# A nanobody against a DUF427 domain: recognizing a helix, a sheet and a loop

This site posed the problem of fitting three kinds of surface at once: a helix bearing small aliphatic side chains, strands presenting aromatic rings, and a loop that ran from nonpolar residues to a hydroxyl and a carboxylate. A binder had to cover the greasy parts without stranding polar groups that water would otherwise satisfy.

The target was a bacterial DUF427 domain-containing protein, possibly a single domain of it: MRSRRPPSSSELVALVQAARVHAGGRPPASRIIVPGPGQESVWDFPRPPRVESVALPVRVELGGVTIARTTRALRIVETAGAPCYYLPPDDCDLGALRRTEHWTVCEWKGAAYAYDVRAGGRTAAHGAWSYPAPLTDLGMGYERVAGWFAFYASRMDACFLGDERVRSQPGGFYGGWVTQNLTGPIKGEPGTEGW

The starting binder was a nanobody: QVQLQESGGGLVQPGGSLRLSCAASGTTLSIFLMGWYRQAPGKERELVASIDLLGTTKYAESVEGRFTISRDNVKNTLYLQMNSLKPEDTAMYYCRDLFTGSWGQGTQVTVSS

This is the structural model for those sequences.
């Protein structure tokens, strides 16, 4: 959520730079669940976050209708968090997506708008987000998701990776999608803010 | 919501220089990624240069080394310094806030003897 007074550009630059150099905390190794075959640990995800192609179809539903469906999704994975899935706008029902005036800043990807999602008589306030102009200074390929949409699973009727209905990353603040193949602990519960 | 106004265009001889300015007003969105585009007669509008919040710049190959994009964060103003101008640089130049999608109205640059 934005502050009541928008920060200046110099304040935002300082916040981004400071956030990038501060290392996140880690739980003790005994709390990190070792991934088995076919699993992946969120603690093996990198910082800076990595962009990855998604081989499985991705589908998002609200109000009894499919509002997005793609076989071309990308995901972004970051230490401690569940992956966030990004869908190209050509594969989304743009009539269901309304840009709000709310925006947030990621120290890696830059600024994103929050979007309301409306379909089938249902409204999900701030149910999606999009980075119209990702930062490129790190050469990590974040521009590949410019203008793409990501969805909060907890604010949709359902989101799917392949045939799996995903769960929301804990805590309600983060938009990562939790699938059975992930091992944690996953950031989001109280006390994990520093991870 | 961002209002963009370009200035600094005009007629200049080949080899000359111009400095374009774009004054941006509105909320905070004009600072995230700004760019200059140009459109020559009969051509599509093309990105010439961009600069993001962190100062990272990109340039079209055709202008690299001759044009410099910069931003004054205090004045919320975007600049394009154009040196060694060529007749093929003749175009309408547009300021764009790539975060909001807003366009300015354009300023004409004409390079001819």
């Amino acid at each position: 959520m934005r502050s009541r007074r928008p920060p200046s550009s110099s304040e935002l630059v300082a916040l981004v730079q400071a956030a990038r150099v501060h290392a996140g905390g880690r739980p003790p190794a005994s709390r990190i669940i070792v991934p088995g075959p076919g699993q992946e640990s969120v603690w093996d995800f990198p910082r800076p976050p990595r962009v990855e192609s998604v081989a499985l179809p991705v589908r998002v539903e609200l109000g009894g209708v499919t509002i997005a469906r793609t076989t071309r999704a990308l995901r972004i994975v970051e230490t401690a968090g569940a992956p966030c899935y990004y869908l190209p706008p050509d594969d989304c029902d743009l009539g269901a997506l309304r840009r709000t005036e709310h925006w947030t800043v990621c120290e890696w990807k830059g600024a994103a708008y929050a979007y309301d999602v409306r379909a089938g008589g249902r409204t999900a306030a701030h149910g999606a987000w999009s980075y119209p102009a990702p930062l490129t200074d790190l050469g990590m390929g974040y521009e590949r998701v410019a203008g793409w949409f990501a969805f909060y699973a907890s604010r949709m009727d359902a989101c799917f990776l392949g045939d799996e209905r995903v769960r929301s990353q804990p805590g309600g603040f983060y938009g990562g999608w939790v699938t059975q193949n992930l091992t944690g602990p996953i950031k989001g519960e109280p006390g994990t803010e520093g991870w | 919501q961002v209002q963009l106004q370009e200035s600094g265009g005009g007629l200049v001889q080949p080899g000359g220089s111009l400095r374009l300015s774009c004054a941006a007003s509105g909320t905070t969105l004009s600072i995230f990624l700004m760019g200059w585009y140009r459109q020559a007669p009969g051509k599509e509008r093309e990105l010439v240069a961009s600069i993001d919040l962190l100062g990272t710049t990109k340039y079209a190959e055709s202008v690299e080394g001759r044009f410099t994009i910069s931003r004054d964060n205090v004045k919320n103003t975007l600049y394009l310094q154009m040196n060694s101008l060529k007749p093929e640089d003749t175009a309408m130049y547009y300021c764009r806030d790539l975060f909001t999608g807003s366009w300015g109205q354009g300023t004409q640059v004409t390079v001819s003897s």

Every structure and outcome here was computed, and none was measured. Residues are numbered sequentially along each chain, without an antibody numbering scheme. Each variant was built on the running best and compared with it, beginning with the starting nanobody.

## The rim of the site and the helix

The first variant changed L to P at position 98, in the binder's CDR3, where the leucine had only grazed target P132 and A133. The substitution was predicted to reduce affinity and was dropped. Proline made no lasting contact, and the pose shifted. Binder R71 and N73 gained hydrogen bonds to target S9, while binder I31, L53 and F99 lost contact with target S9, V13 and A111, respectively. Proline restricts the backbone, which may have altered how the loop sat.

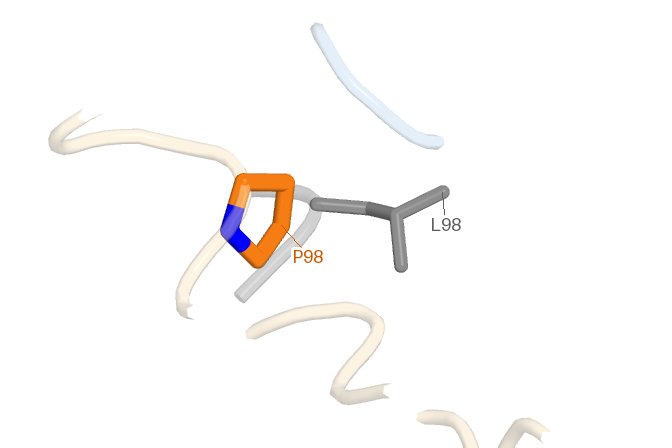
L to P at position 98, with no target residue near enough to draw; close-ups show the old side chain in gray, the new in orange and any target residues in blue. The close-ups each come from a single predicted structure, whose polar contacts are dashed; the discussion ignores those that don't recur across predictions.

In CDR1, T to A at position 28 replaced a threonine that brushed target P6 and P7. By prediction, this mutant should bind about as avidly as the running best, and it was not adopted. Alanine had no steady contact, suggesting that the threonine side chain had contributed little in this design.

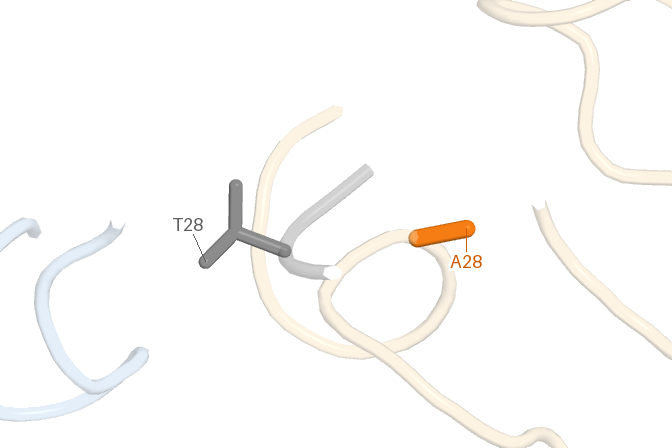
T to A at position 28, with the old binder overlaid on the new pose and no target residue near enough to draw.

In CDR2, L to F at position 54 replaced a leucine lying against target V13, V16 and L135. This rendered the binder less potent in the model, so leucine stayed. Phenylalanine kept those partners and also reached target Q17, R20 and D137. The wider contact brought no benefit, perhaps because a rigid ring fitted poorly among these polar neighbors.

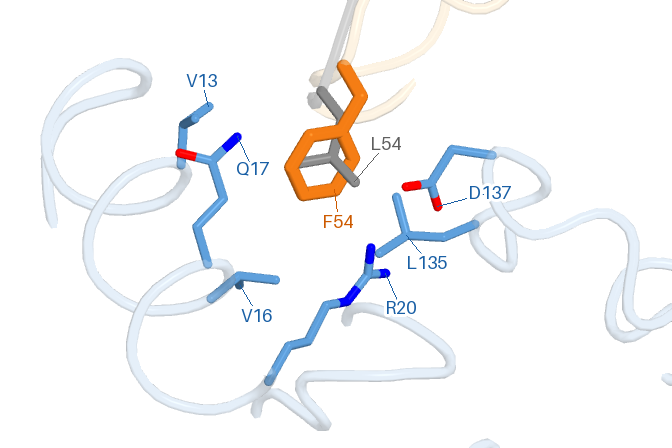
L to F at position 54, with target V13, V16, Q17, R20, L135 and D137.

## The sheet face and its margins

The next variant changed L to I at position 29, where the binder's CDR1 rested on target W103 and Y113. Predicted binding improved greatly, and the variant became the running best. Isoleucine touched W103 alone, so the contacts did not explain the gain. Its branching near the backbone may have influenced the shape of the loop.

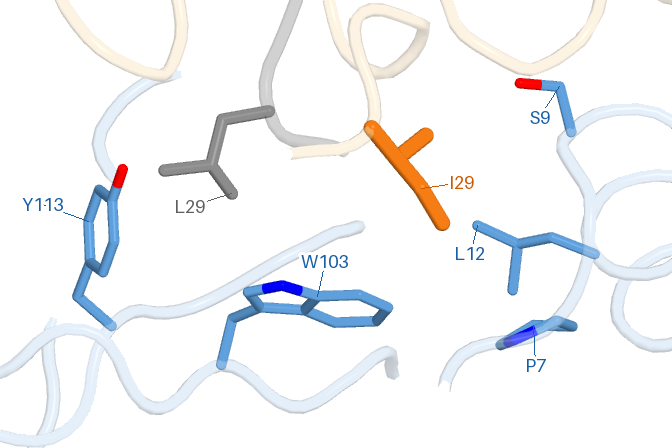
L to I at position 29, with target P7, S9, L12, W103 and Y113.

K to Q at position 58 removed a CDR2 lysine that had only skimmed target T136. The computed effect was strongly affinity-reducing, and lysine was retained. The variant could not be placed on the target with confidence. So light a contact hardly accounted for this, although the lost positive charge might have mattered near a loop carrying target D137.

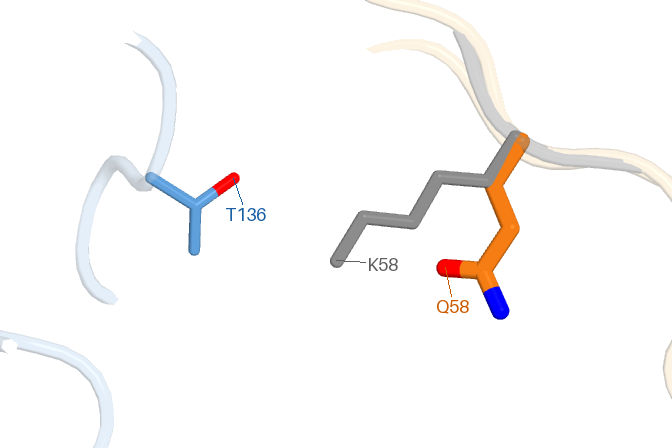
K to Q at position 58, overlaid on the earlier pose, with target T136.

T to L at position 100 altered a CDR3 threonine in marginal contact with target R99 and Y113. The mutant was expected to bind far less avidly than the running best and was discarded. No reliable pose emerged. A larger, wholly nonpolar side chain may have been hard to accommodate at this polar margin.

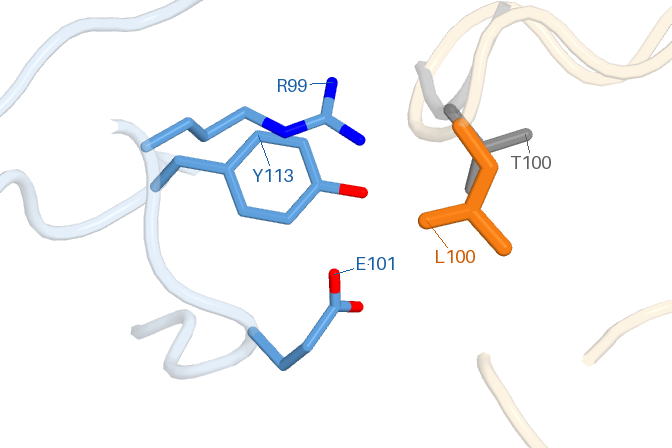
T to L at position 100, overlaid on the earlier pose, with target R99, E101 and Y113.

F to S at position 32 removed a CDR1 ring nestled among target L12, W103, V105 and A111. The substitution left the binder much less potent by prediction, so phenylalanine stayed. The nanobody took up a different pose, in which serine held no stable contact. The ring had probably served as a hydrophobic anchor between helix and sheet, a space that serine was too small and polar to fill.

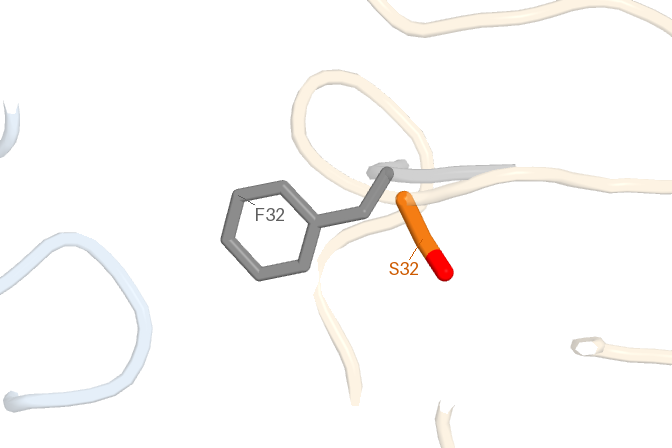
F to S at position 32, with the old binder overlaid on the new pose and no target residue near enough to draw.

## The target loop and the CDR1 surface

D to E at position 52 lengthened a CDR2 side chain that had lain against target L135. The modelled verdict was improved binding, and this variant became the running best. Glutamate touched L135 and T136 and formed hydrogen bonds to the T136 side chain and the backbone of T136 and D137. The extra methylene apparently brought the carboxylate within reach of these donors, outweighing the nearby like charge of D137. Elsewhere, binder T28 gained contact with target S8 and binder I29 with target A111 and Y113, while binder F99 lost target W103 and A112.

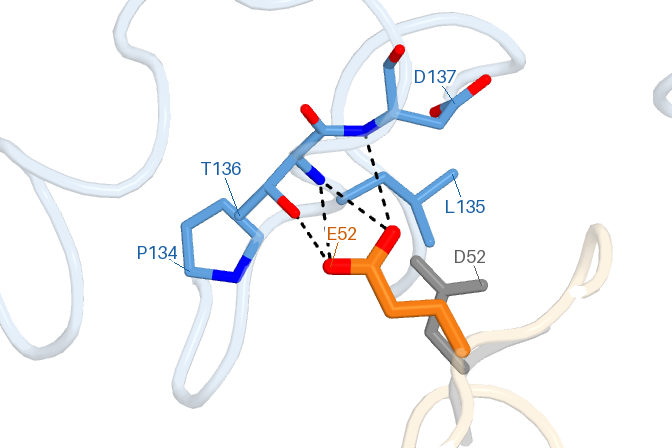
D to E at position 52, with target P134, L135, T136 and D137.

I to T at position 31 put a hydroxyl where the binder had packed against target S9 and L12. This was predicted to reduce affinity and was not kept. Threonine hydrogen-bonded to S9 but no longer reached L12. Binder L54 and F99 picked up target V13 and W103, respectively, whereas binder T28 lost target S8 and binder I29 lost target W103 and A111. An exposed hydrogen bond was probably poor compensation for the nonpolar packing given up.

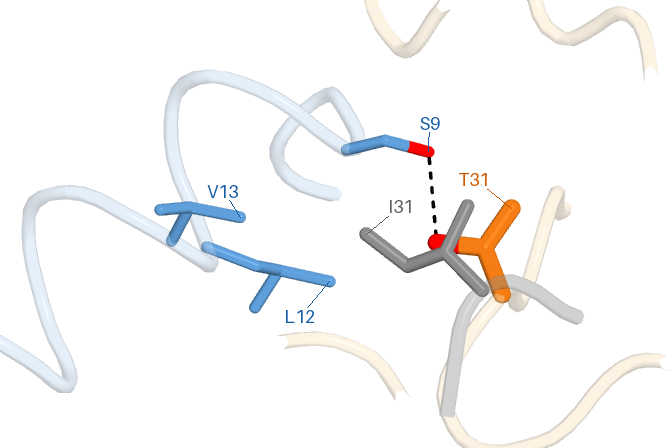
I to T at position 31, with target S9, L12 and V13.

E to R at position 52 reversed the charge of the binder residue bonded to target T136 and D137. The mutant should, by calculation, bind far less avidly than the running best, so glutamate remained. The model found no convincing placement. Although arginine might have seemed a natural partner for D137, it was bulkier and could not accept hydrogen bonds from backbone NH groups, which likely mattered more than charge pairing.

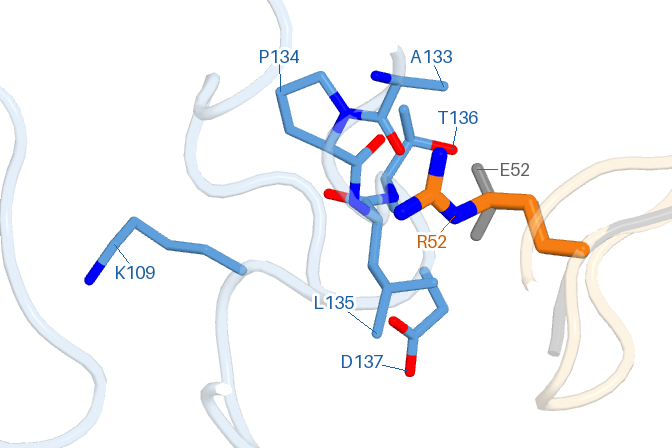
E to R at position 52, overlaid on the earlier pose, with target K109, A133, P134, L135, T136 and D137.

K to R at position 58 exchanged the binder's lysine, still only just touching target T136, for another cation. Predicted potency was essentially unchanged, and lysine was kept. Arginine added a hydrogen bond to T136 without evident benefit. Set beside the glutamine variant, this suggested that positive charge counted for more here than a particular contact.

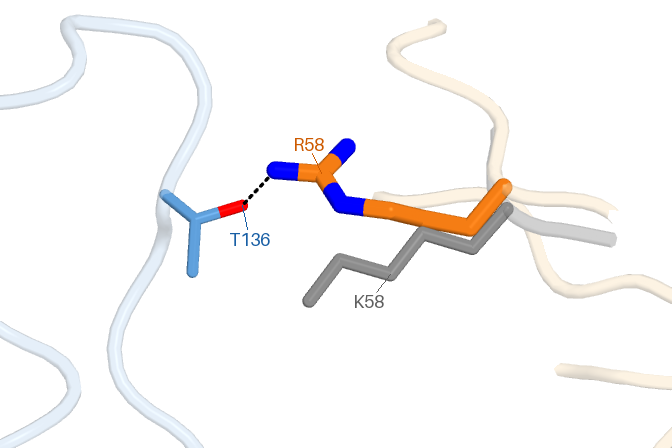
K to R at position 58, with target T136.

I to L at position 29 reversed the earlier substitution, at a binder residue now touching target W103, A111 and Y113. Computed binding held about steady, and isoleucine remained. Leucine kept W103 and Y113 but missed A111, and binder F32 lost contact with W103. The large advantage seen earlier for isoleucine did not recur, so it may have depended on the rest of the interface.

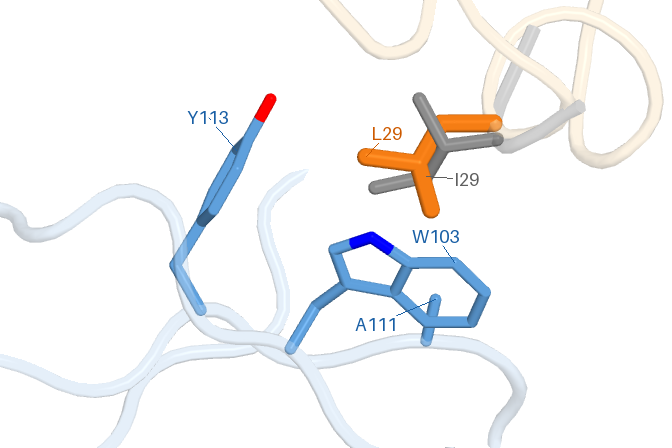
I to L at position 29, with target W103, A111 and Y113.

## CDR2 along the helix

L to A at position 53 shortened a binder side chain that spanned target V13, V16 and L135. The predicted effect was affinity-reducing, and the substitution was rejected. Alanine made only glancing contact with V13, and binder F32 again lost target W103. Leucine had presumably filled a nonpolar space between helix and loop that a methyl group left open.

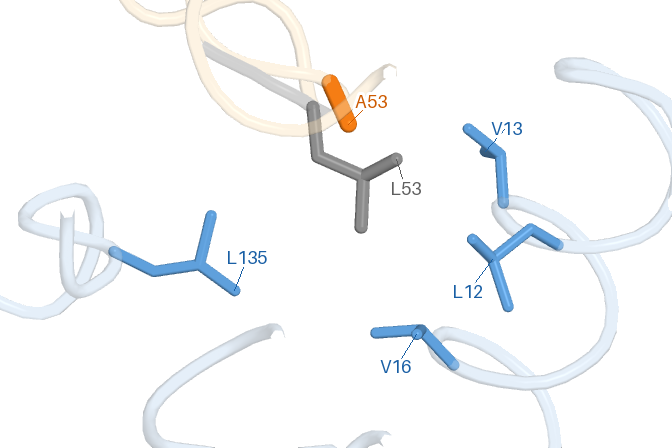
L to A at position 53, with target L12, V13, V16 and L135.

L to V at position 54 trimmed a binder leucine that by then lay along target V16, Q17 and R20. The mutant was predicted to bind much less avidly than the running best and was set aside. Valine lost those helix contacts and packed against target D137 instead. Since phenylalanine had also fared worse, the position seemed to need both the reach and the modest bulk of leucine.

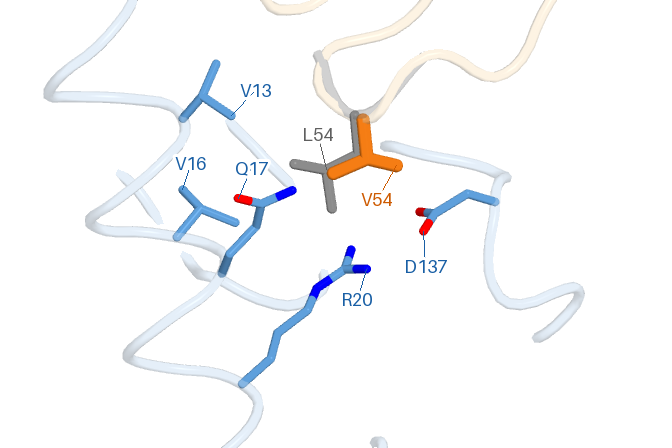
L to V at position 54, with target V13, V16, Q17, R20 and D137.

L to W at position 53 placed an indole where the binder's leucine met target V13, V16 and L135. This rendered the binder far less potent in the calculations, and leucine stayed. No trustworthy pose was obtained. The space that alanine had underfilled was probably too tight for tryptophan.

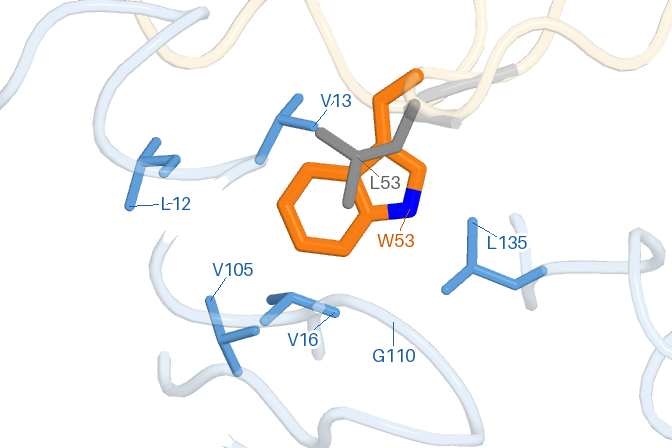
L to W at position 53, with target L12, V13, V16, V105, G110 and L135.

T to S at position 56 removed a methyl group from a binder residue in faint contact with target T136 and D137. The predicted verdict was steady binding, and threonine was retained. Serine lay against D137, and the methyl appeared dispensable at this edge of the site.

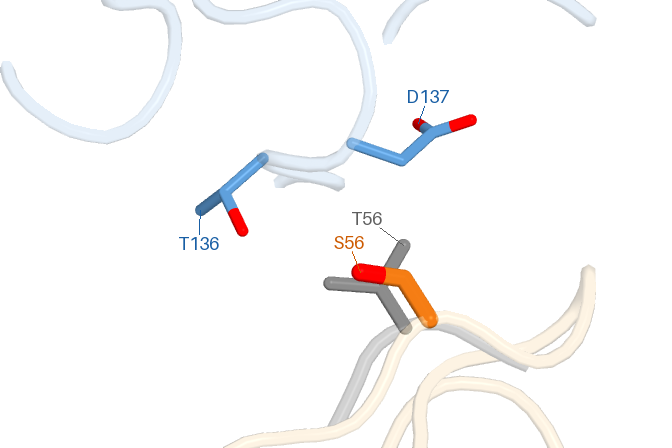
T to S at position 56, with target T136 and D137.

## CDR1 and CDR3 across the site

One variant combined I to V at position 31, L to R at position 33 and L to P at position 98. In the binder, I31 had touched target S9 and L12, L33 had touched target A133, and L98 had lacked a regular partner. The combination was predicted to enhance affinity and became the running best.

Valine preserved both helix contacts. Arginine kept A133 and added a hydrogen bond to the backbone of target P134, while proline also settled against A133. Binder F99 gained a backbone hydrogen bond to target R99 and lost target A111. A better fit to the target loop was a plausible explanation, but no single substitution could be credited, and proline alone had been unfavorable in the starting design.

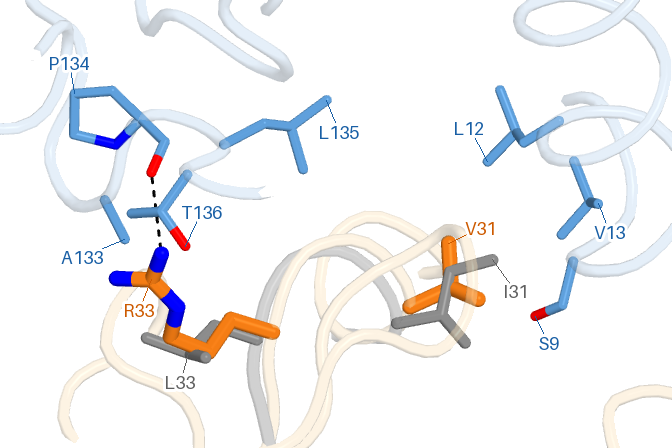
I to V at position 31 and L to R at position 33, with target S9, L12, V13, A133, P134, L135 and T136.

On this background, I to L at position 29 again replaced the binder residue touching target W103, A111 and Y113. The mutant was expected to bind less avidly than the running best, so isoleucine stayed. As before, leucine missed A111 and binder F32 lost W103. The same losses had earlier been neutral, so they could not fully explain the outcome. Isoleucine had matched or beaten leucine in every comparison, by a margin that varied with context.

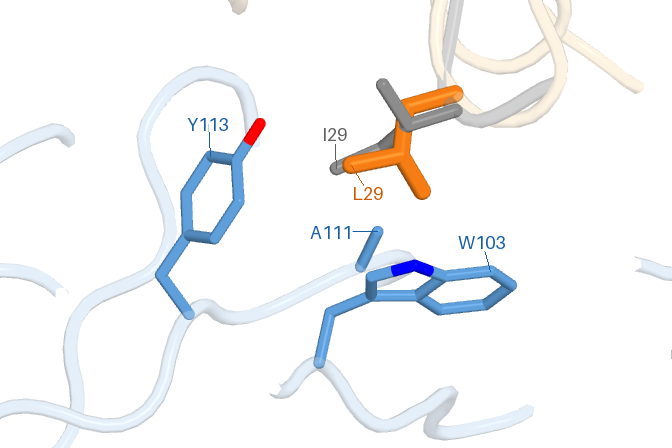
I to L at position 29, with target W103, A111 and Y113.

## The interface as a whole

The best design overall carried L to I at position 29, I to V at position 31, L to R at position 33, D to E at position 52 and L to P at position 98. It was predicted to bind far better than the starting nanobody, and its interface was modelled with confidence.

Its sequence was: QVQLQESGGGLVQPGGSLRLSCAASGTTISVFRMGWYRQAPGKERELVASIELLGTTKYAESVEGRFTISRDNVKNTLYLQMNSLKPEDTAMYYCRDPFTGSWGQGTQVTVSS

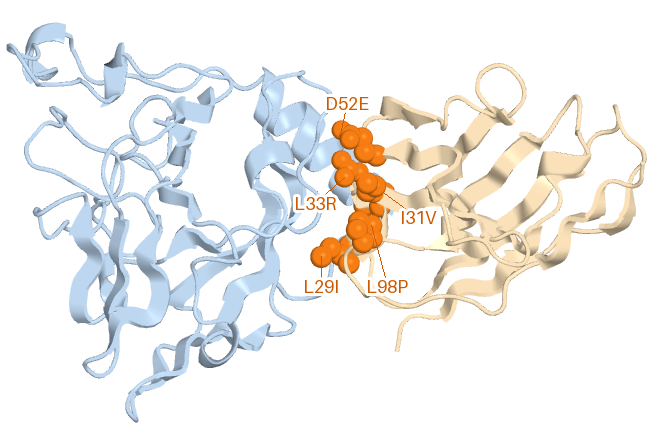
The final complex, with the target in pale blue, the binder in pale orange and the side chains that differ from the start as orange spheres.

The predictions favored a closely fitted nonpolar core. Binder F32 supplied a ring between target L12 and W103, isoleucine at position 29 covered the sheet, and isoleucine or valine at position 31 reached target L12. Leucines at positions 53 and 54 suited the helix around target V16, where both smaller and larger replacements fared worse.

Along the target loop, the predictions favored partners for the backbone: glutamate at binder position 52 for target T136 and D137 and, as part of a combination with V31 and P98, arginine at position 33 for target P134. Position 58 did best with a cation, while positions 28 and 56 tolerated smaller residues. The changes to avoid were polar replacements at positions 31 and 32, arginine at 52, glutamine at 58, leucine at 100, and proline at 98 on its own.